# Reshaping a nanobody against an Orc1/Cdc6 protein

The surface this nanobody covered was mostly helical: a patch of leucines, valines and other greasy side chains, bordered by acidic ones. It belonged to an Orc1/Cdc6 family replication initiation protein from Natronoarchaeaceae, possibly as a single domain.

The target sequence: MSDVTERLTLLALVCLADQGETPAHAEKVSATCRTQLVDASVDPTDKAVVRRLKRLADTEYVDQTRIDDQSPVGKGNPAYRLAVDVETALEPFVTERQIAKVVESIESDGS

The starting nanobody: QVQLQESGGGLVQAGGSLRLSCAASGNTSSLWQMGWYRQAPGKEREFVAAIILGRFTLYADSVKGRFTISRDNAKNTVYLQMNSLKPEDTAVYYCASNFNEYWGQGTQVTVSS

This is the structural model for those sequences.
């Protein structure tokens, strides 16, 4: 089960991939969450986005790219891209078993 | 909290068309995903169509070319245009949003032969 920040992070990578702007460093992914997810006033921290990128890179859907001699600066920060096409990357969000949880689960989380 | 209300279901003959609507209300300021699922009697609920970020559309293979999903952002409403309906499209159709965290009550679509 992925949280909202992880889902938003993946959607930001989808936007960047669609625009031909991957592989992308975490800073650009974080900025994409803030600027291109048009309905969002959500503002996840850069650290939260980095954590989700690392988790996503452990899946079949996202690759972490090594930054070797192609970068003149050699920043050392990893870059991320989709390892699958956009439609494939989006399928888990429409086919996840969350449907069953909504029907059966009632959780009190008042604060 | 978001509430979803489906409308537009009904009885239609095979080959006919229906347009379903899903209106979102409540705290709707950040709806990134809206979509449609359906459940026929005795079957598991299945994905039909989704629109994500107002631009990326996905469809189940069984409905491609016949169904079209669209969104009116100003009204926070998503539509499912269903053409060339078949008896096997008979089901309760559910609207869902925000990564399937919010669900409507469902609207019945019945396609007679």
């Amino acid at each position: 089960m992925s949280d909202v920040t992880e889902r938003l992070t993946l959607l930001a990578l989808v936007c960047l991939a669609d625009q031909g702007e991957t592989p992308a460093h975490a800073e650009k992914v974080s900025a994409t969450c803030r600027t291109q997810l048009v309905d969002a006033s959500v503002d996840p921290t850069d650290k939260a986005v980095v954590r989700r990128l690392k988790r996503l890179a452990d899946t079949e859907y996202v690759d972490q790219t090594r930054i070797d001699d192609q970068s003149p600066v050699g920043k050392g920060n990893p870059a991320y891209r989709l390892a699958v096409d956009v439609e494939t990357a989006l399928e888990p969000f429409v086919t996840e078993r969350q449907i069953a949880k909504v029907v059966e689960s009632i959780e009190s989380d008042g604060s | 909290q978001v509430q979803l209300q489906e409308s537009g279901g009904g009885l239609v003959q095979a080959g006919g068309s229906l347009r379903l609507s899903c209106a979102a209300s409540g705290n709707t300021s950040s709806l990134w995903q809206m979509g449609w699922y359906r459940q026929a009697p005795g079957k598991e609920r299945e994905f039909v169509a989704a629109i994500i970020l107002g631009r990326f559309t996905l469809y189940a293979d069984s409905v491609k070319g016949r169904f079209t999903i669209s969104r009116d952002n100003a009204k926070n409403t998503v539509y499912l245009q269903m053409n060339s309906l078949k008896p096997e499209d008979t089901a309760v159709y559910y609207c869902a949003s925000n990564f399937n965290e919010y669900w409507g009550q469902g609207t019945q679509v019945t396609v007679s032969s």

Residues are numbered sequentially along each chain, without an antibody numbering scheme. All structures and outcomes here were computed, and none was measured in an experiment.

At the start, the binder's CDR2 lay over the target's Leu11, Val14, Asp18 and Leu90, its CDR3 met Arg7 and Phe93, and its framework covered Val94 and Ile99. Each round made one replacement in the parent, the best design up to that point.

## Round 1: S29I

S29I was a probable improvement in binding. The binder's Ser29, in CDR1, had only grazed the target's Asp39, and isoleucine made no lasting contact at all, so the contacts did not explain the gain. Ile29 was carried forward.

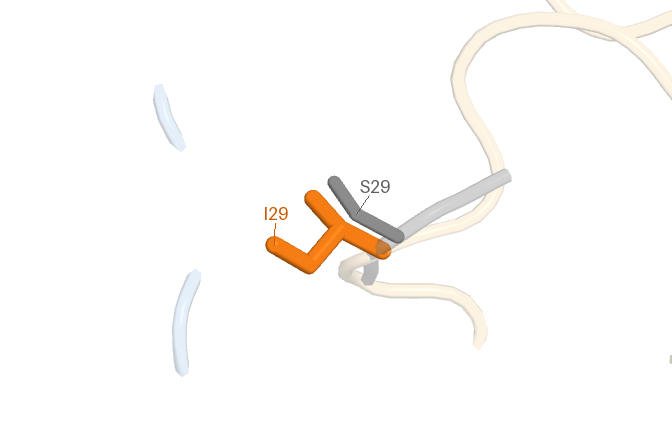
S29I, with the old binder overlaid on the new pose, the old side chain gray and the new one orange; target residues, blue in these close-ups, are too distant to appear. Only one of the repeated predictions is pictured each time, with dashes for its possible hydrogen bonds; only those that persist from model to model count as bonds in the text.

## Round 2: F56Y

With F56Y, predicted binding was essentially unaffected, and the parent stayed. In CDR2, Phe56 rested against the target's Val14, Asp18, Val86 and Leu90. Tyrosine kept those contacts and hydrogen-bonded to Asp18. Elsewhere, the binder's Glu101 gained a hydrogen bond to the target's Ser41 but approached the like-charged Asp39, so gains and costs may have cancelled.

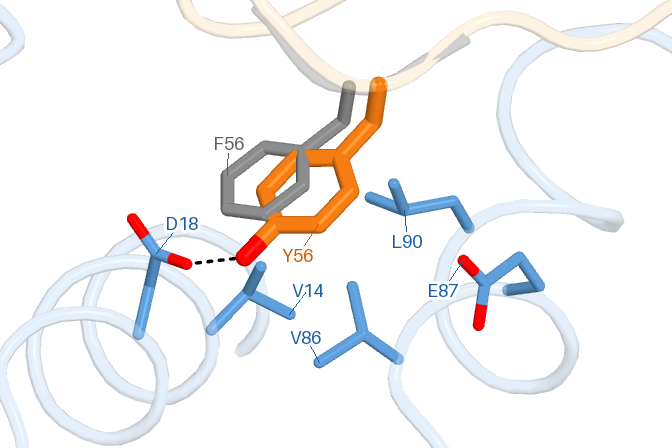
F56Y beside the target's Val14, Asp18, Val86, Glu87 and Leu90.

## Round 3: L53F

The binder next received L53F, and the computed outcome was a decline in binding. Leu53, also in CDR2, touched the target's Leu11 and Cys15, while phenylalanine reached Val14 and Leu37 as well. Touching more need not mean fitting better, and the rigid ring may have sat awkwardly. Leucine stayed.

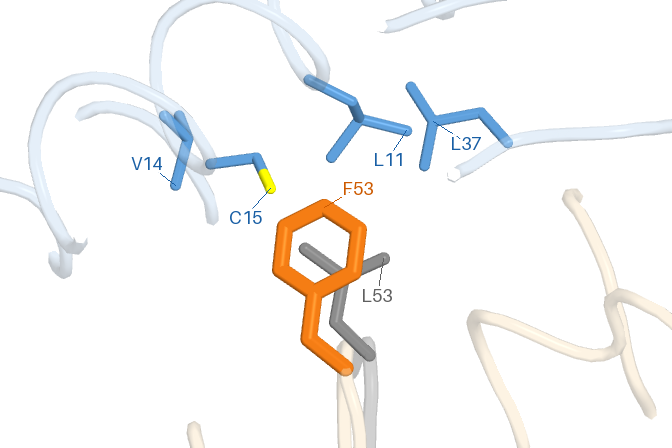
L53F with the target's Leu11, Val14, Cys15 and Leu37.

## Round 4: F56N

According to the prediction, F56N made the binder far worse at holding the target. No reliable pose emerged. Small, polar asparagine probably could not cover the target's Val14, Val86 and Leu90 as the ring had, and it was dropped.

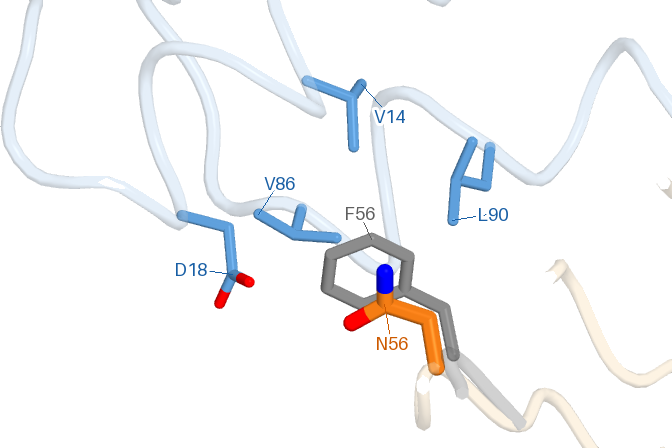
F56N overlaid on the earlier pose, near the target's Val14, Asp18, Val86 and Leu90.

## Round 5: N100L

N100L registered as a probable improvement. In CDR3, Asn100 had only brushed the target around Phe93, Val94 and Ile99. Leucine settled against Glu96, which also gained a salt bridge from the binder's Arg45. The binder's Ser30 and Trp32 picked up the target's Val38 and Phe93, respectively. A nonpolar side chain may have seated the whole binder better on this greasy stretch, and Leu100 joined the parent.

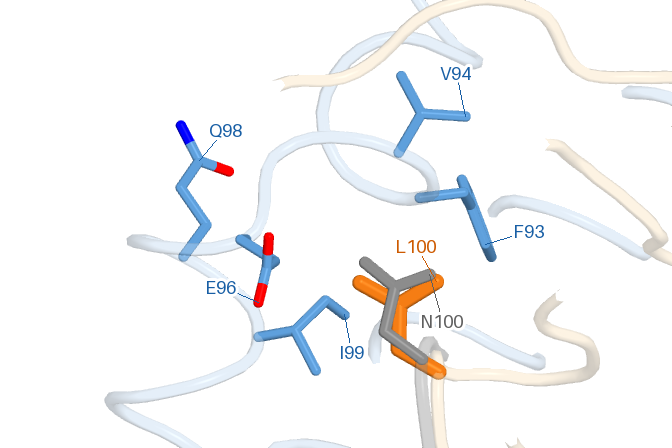
N100L among the target's Phe93, Val94, Glu96, Gln98 and Ile99.

## Round 6: F56Y

F56Y was examined again in the new parent, and it diminished predicted binding. Tyrosine still hydrogen-bonded to the target's Asp18 and touched Val86 and Leu90, but it lost Val14, and the binder's Arg55 stopped leaning on Asp18. The hydrogen bond apparently did not repay the lost packing, so Phe56 stayed.

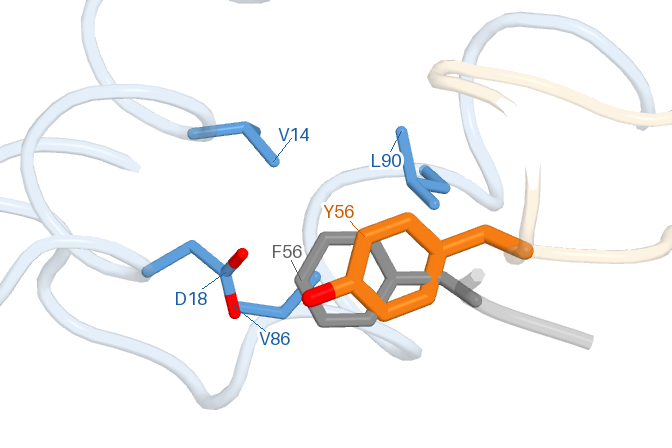
F56Y near the target's Val14, Asp18, Val86 and Leu90.

## Round 7: L53F

L53F was also repeated, and the modelled result was a decline in binding. The ring added the target's Leu37 to leucine's partners, Leu11 and Cys15, while the binder's Ser30 lost its hold on Val38. With the same outcome in both parents, phenylalanine looked too bulky for this spot and was set aside.

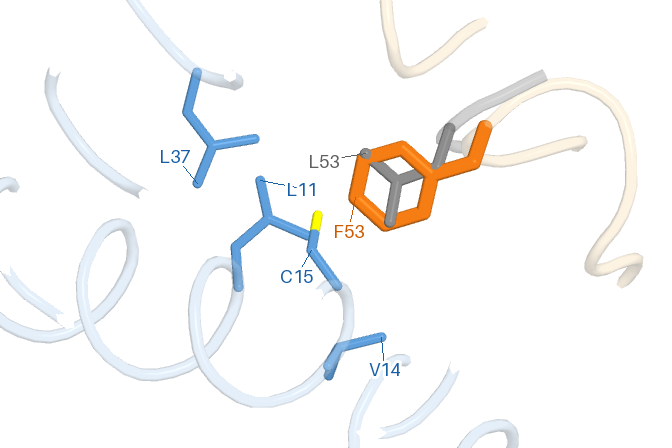
L53F beside the target's Leu11, Val14, Cys15 and Leu37.

## Round 8: W32V

W32V was predicted to leave the binder far worse at holding the target. In CDR1, Trp32 spanned the target's Leu8, Leu11 and Phe93, whereas valine merely skimmed Leu37. The binder's Ser30 also lost a hydrogen bond to the backbone of the target's Val38. Valine is hydrophobic but was probably much too small to bridge these helices, and tryptophan remained.

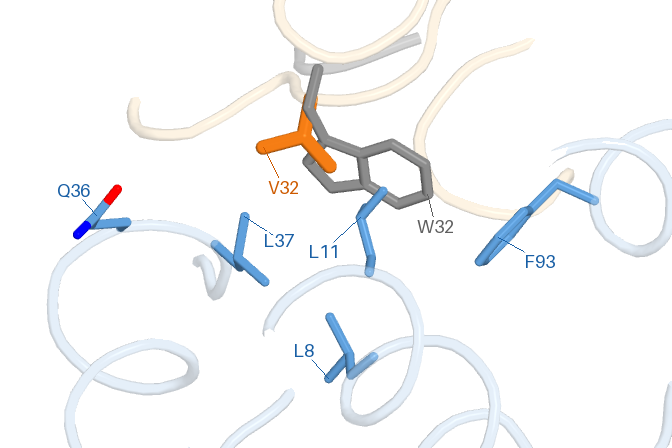
W32V with the target's Leu8, Leu11, Gln36, Leu37 and Phe93.

## Round 9: F56H

F56H came out as a probable improvement and was kept. Histidine stayed against the target's Asp18, Val86 and Leu90 and hydrogen-bonded to Asp18. It gave up Val14, which the binder's Leu53 took over. The gain came even though the binder's Arg55 lost its salt bridge to Asp18 and Ser30 lost its contacts with the target's Val38.

Tyrosine had bonded to Asp18 too, so that bond alone was not the explanation. Histidine's compact ring may have supplied it without crowding the site.

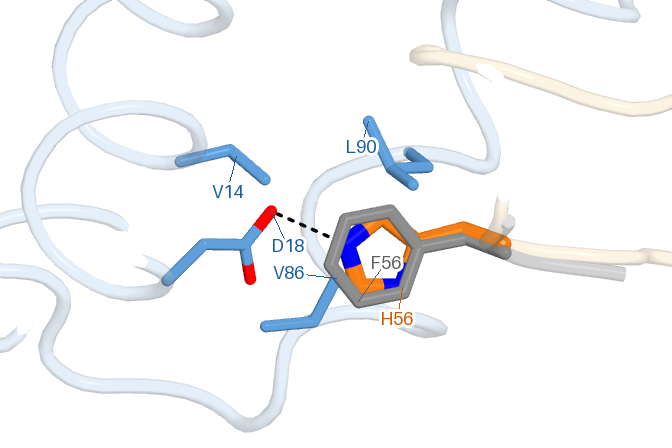
F56H against the target's Val14, Asp18, Val86 and Leu90.

## Round 10: I52V

When I52V was examined, predicted binding was diminished. Both side chains at this CDR2 position touched the target's Leu90. With valine, however, the binder's Trp32 and Gln33 no longer pressed against the target's Phe93, and the salt bridge from Arg45 to the target's Glu96 disappeared. Isoleucine's extra carbon may have helped seat the wider interface, and Ile52 was retained.

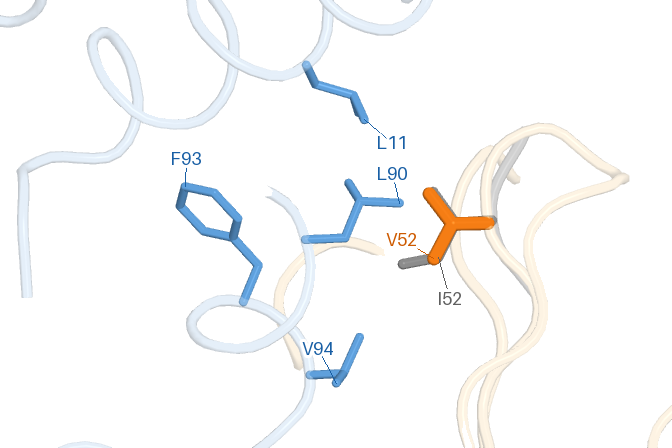
I52V near the target's Leu11, Leu90, Phe93 and Val94.

## Round 11: H56K

The next replacement was H56K, and the computed outcome was a steep decline in binding. The complex could not be modelled with confidence. Lysine might seem a natural partner for the target's Asp18, but its flexible chain presumably could not replace a flat ring against Val86 and Leu90. Histidine stayed.

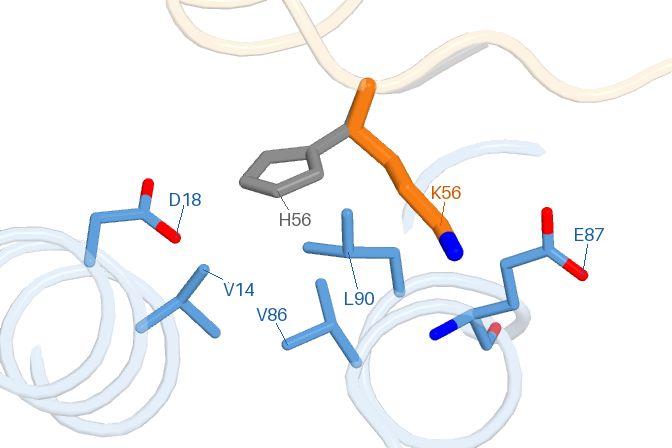
H56K overlaid on the earlier pose, by the target's Val14, Asp18, Val86, Glu87 and Leu90.

## Round 12: I52L

According to the prediction, I52L made the binder much worse at holding the target. Leucine still met the target's Leu90 and reached Asp18, but the pose shifted. The binder's Trp32 traded the target's Leu8 and Phe93 for Cys15, and its Gln33 lost a hydrogen bond to the Phe93 backbone. Leucine and isoleucine differ only in branching, which suggested that shape mattered here. Ile52 stayed.

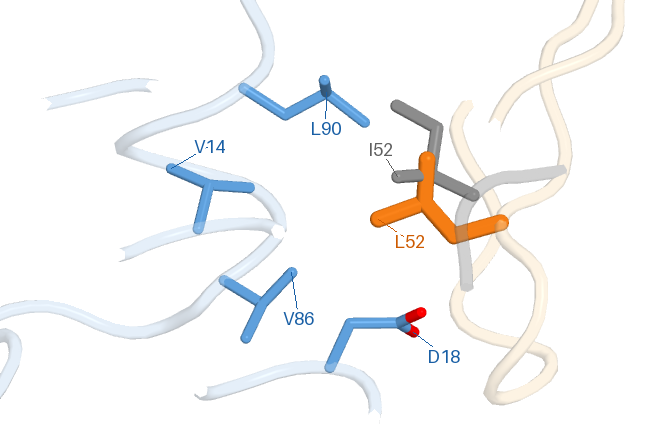
I52L, with the old binder overlaid on the new pose, near the target's Val14, Asp18, Val86 and Leu90.

## Round 13: S30G

S30G was probably a wash for binding, and the parent was unchanged. In CDR1, Ser30 now only brushed the target's Gln36 and Val38, and glycine brushed Gln36 alone. There seemed to be little for the serine's removal to undo.

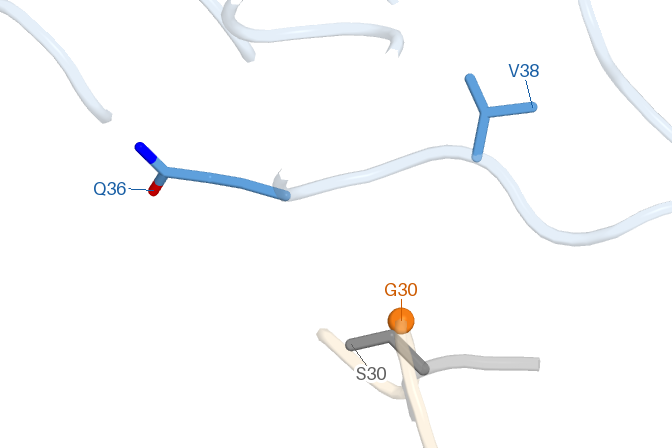
S30G beside the target's Gln36 and Val38.

## Round 14: S30F

S30F enhanced predicted binding. Where serine had hardly reached the target, phenylalanine lay along Gln36, Leu37, Val38 and Asp39, where a helix runs into a loop. Covering this edge with a broad nonpolar ring apparently outweighed the binder's Trp32 losing the target's Leu8. Phe30 was carried forward.

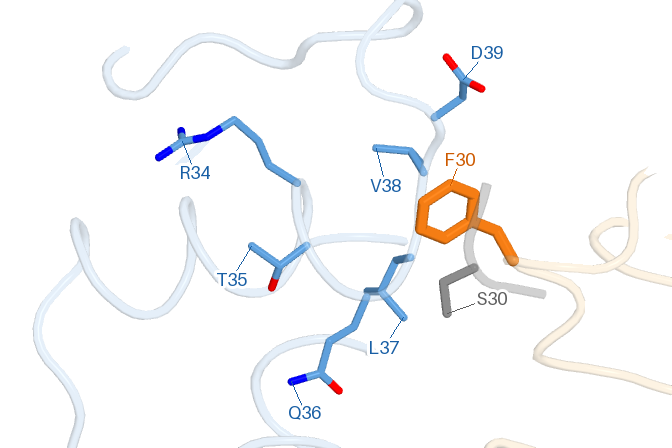
S30F along the target's Arg34, Thr35, Gln36, Leu37, Val38 and Asp39.

## Round 15: Q33R

The binder then received Q33R, and modelled binding declined sharply. In CDR1, Gln33 sat against the target's Phe93 and hydrogen-bonded to its backbone. Arginine lost both interactions and touched Ile99 instead, while the binder's Leu58 came off the target's Leu90. The longer, charged side chain probably could not take up glutamine's position, and it was discarded.

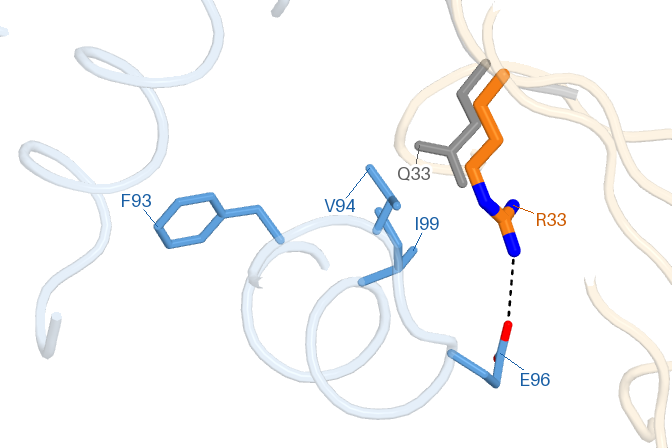
Q33R with the target's Phe93, Val94, Glu96 and Ile99.

## Round 16: H56F

The reversion H56F was predicted to make the binder worse at holding the target. Phenylalanine regained the target's Val14 but could not hydrogen-bond to Asp18. This agreed with round 9 and suggested that a small polar ring suited this partly acidic site better than a purely greasy one. His56 remained.

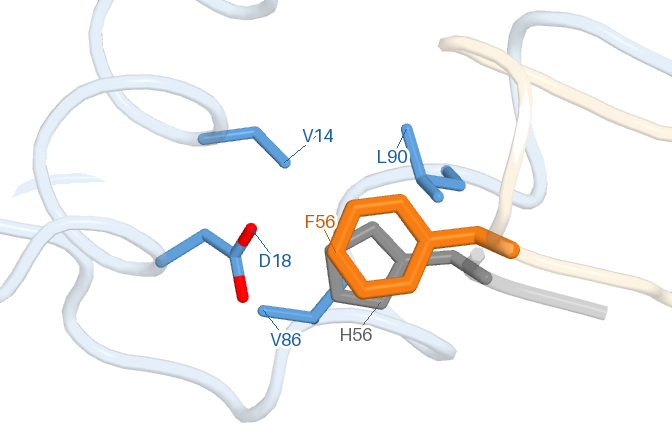
H56F against the target's Val14, Asp18, Val86 and Leu90.

## Round 17: I52T

I52T was a probable impairment, and a large one. Threonine left the target's Leu90 to hydrogen-bond with Asp18, and the pose shifted. The binder's Phe30 lost the target's Leu37, while Trp32 lost both Phe93 and a hydrogen bond to the Leu37 backbone. Threonine branches as isoleucine does, but was probably too small and polar for the job. Isoleucine stayed.

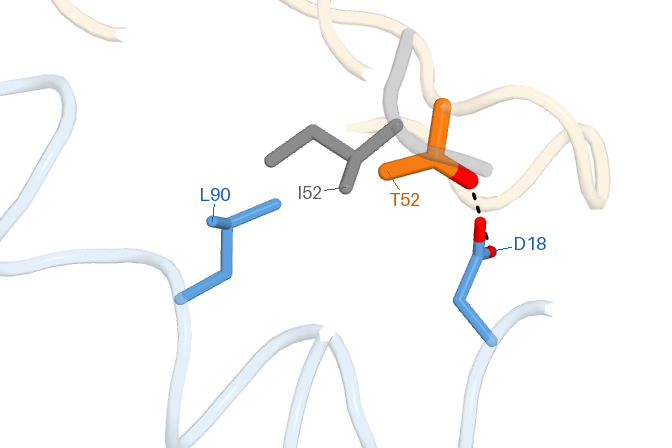
I52T, with the old binder overlaid on the new pose, near the target's Asp18 and Leu90.

## Round 18: L58Y

With L58Y, predicted binding was greatly diminished. In CDR2, Leu58 rested on the target's Leu90 and Glu91, whereas tyrosine moved to Val94 and the pose shifted. The binder's framework residues Tyr37 and Phe47 lost their hold on Val94, and Arg45 lost its salt bridge to the target's Glu96. The larger ring may have pried the framework away, and it was not adopted.

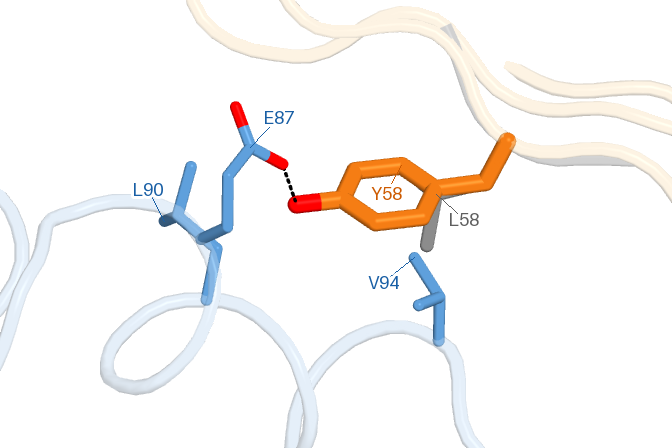
L58Y, with the old binder overlaid on the new pose, near the target's Glu87, Leu90 and Val94.

## The resulting design

The best design combined S29I, S30F, F56H and N100L. It was predicted to bind far better than the starting nanobody, with a confidently modelled interface.

Its sequence: QVQLQESGGGLVQAGGSLRLSCAASGNTIFLWQMGWYRQAPGKEREFVAAIILGRHTLYADSVKGRFTISRDNAKNTVYLQMNSLKPEDTAVYYCASNFLEYWGQGTQVTVSS

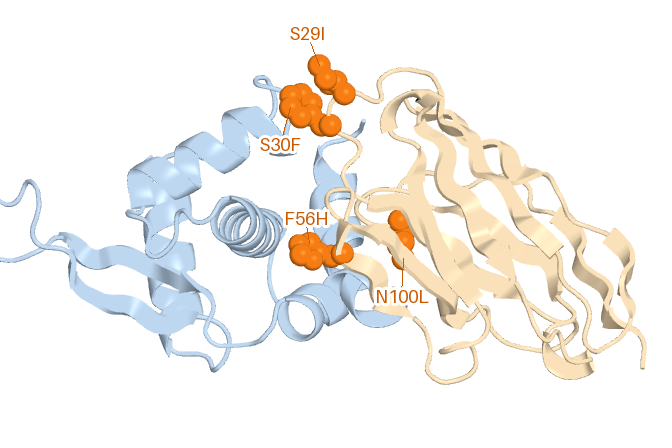
The whole final complex, with the target pale blue, the binder pale orange and the side chains that differ from the start as orange spheres.

## What this target wants from a binder

The predictions favored close-fitting cover for the target's hydrophobic patch. In CDR1, that meant a large aromatic at position 32 over the target's Leu11, Leu37 and Phe93, and phenylalanine at 30 along Gln36 to Asp39. In CDR2, it meant isoleucine at 52 and leucine at 58 on the target's Leu90, with leucine at 53 against Leu11, Val14 and Cys15. Leucine was also preferred at 100, beside the target's Glu96 and Ile99, and isoleucine at 29 helped for no visible reason.

Polar groups were favored where they fitted precisely. The binder's Gln33 bonded to the backbone of the target's Phe93, and histidine at 56 combined a compact ring against Val86 and Leu90 with a hydrogen bond to Asp18. The binder's Tyr37, Arg45 and Phe47 held the target's Val94 and Glu96, and its Phe99 covered Val4, Arg7 and Leu8, though none of these positions was varied.

The predictions argued against shrinking Trp32, putting aromatics at 53 or 58, giving up the ring at 56 or enlarging it to tyrosine, and placing arginine at 33. At position 52, they disfavored even isoleucine's close relatives.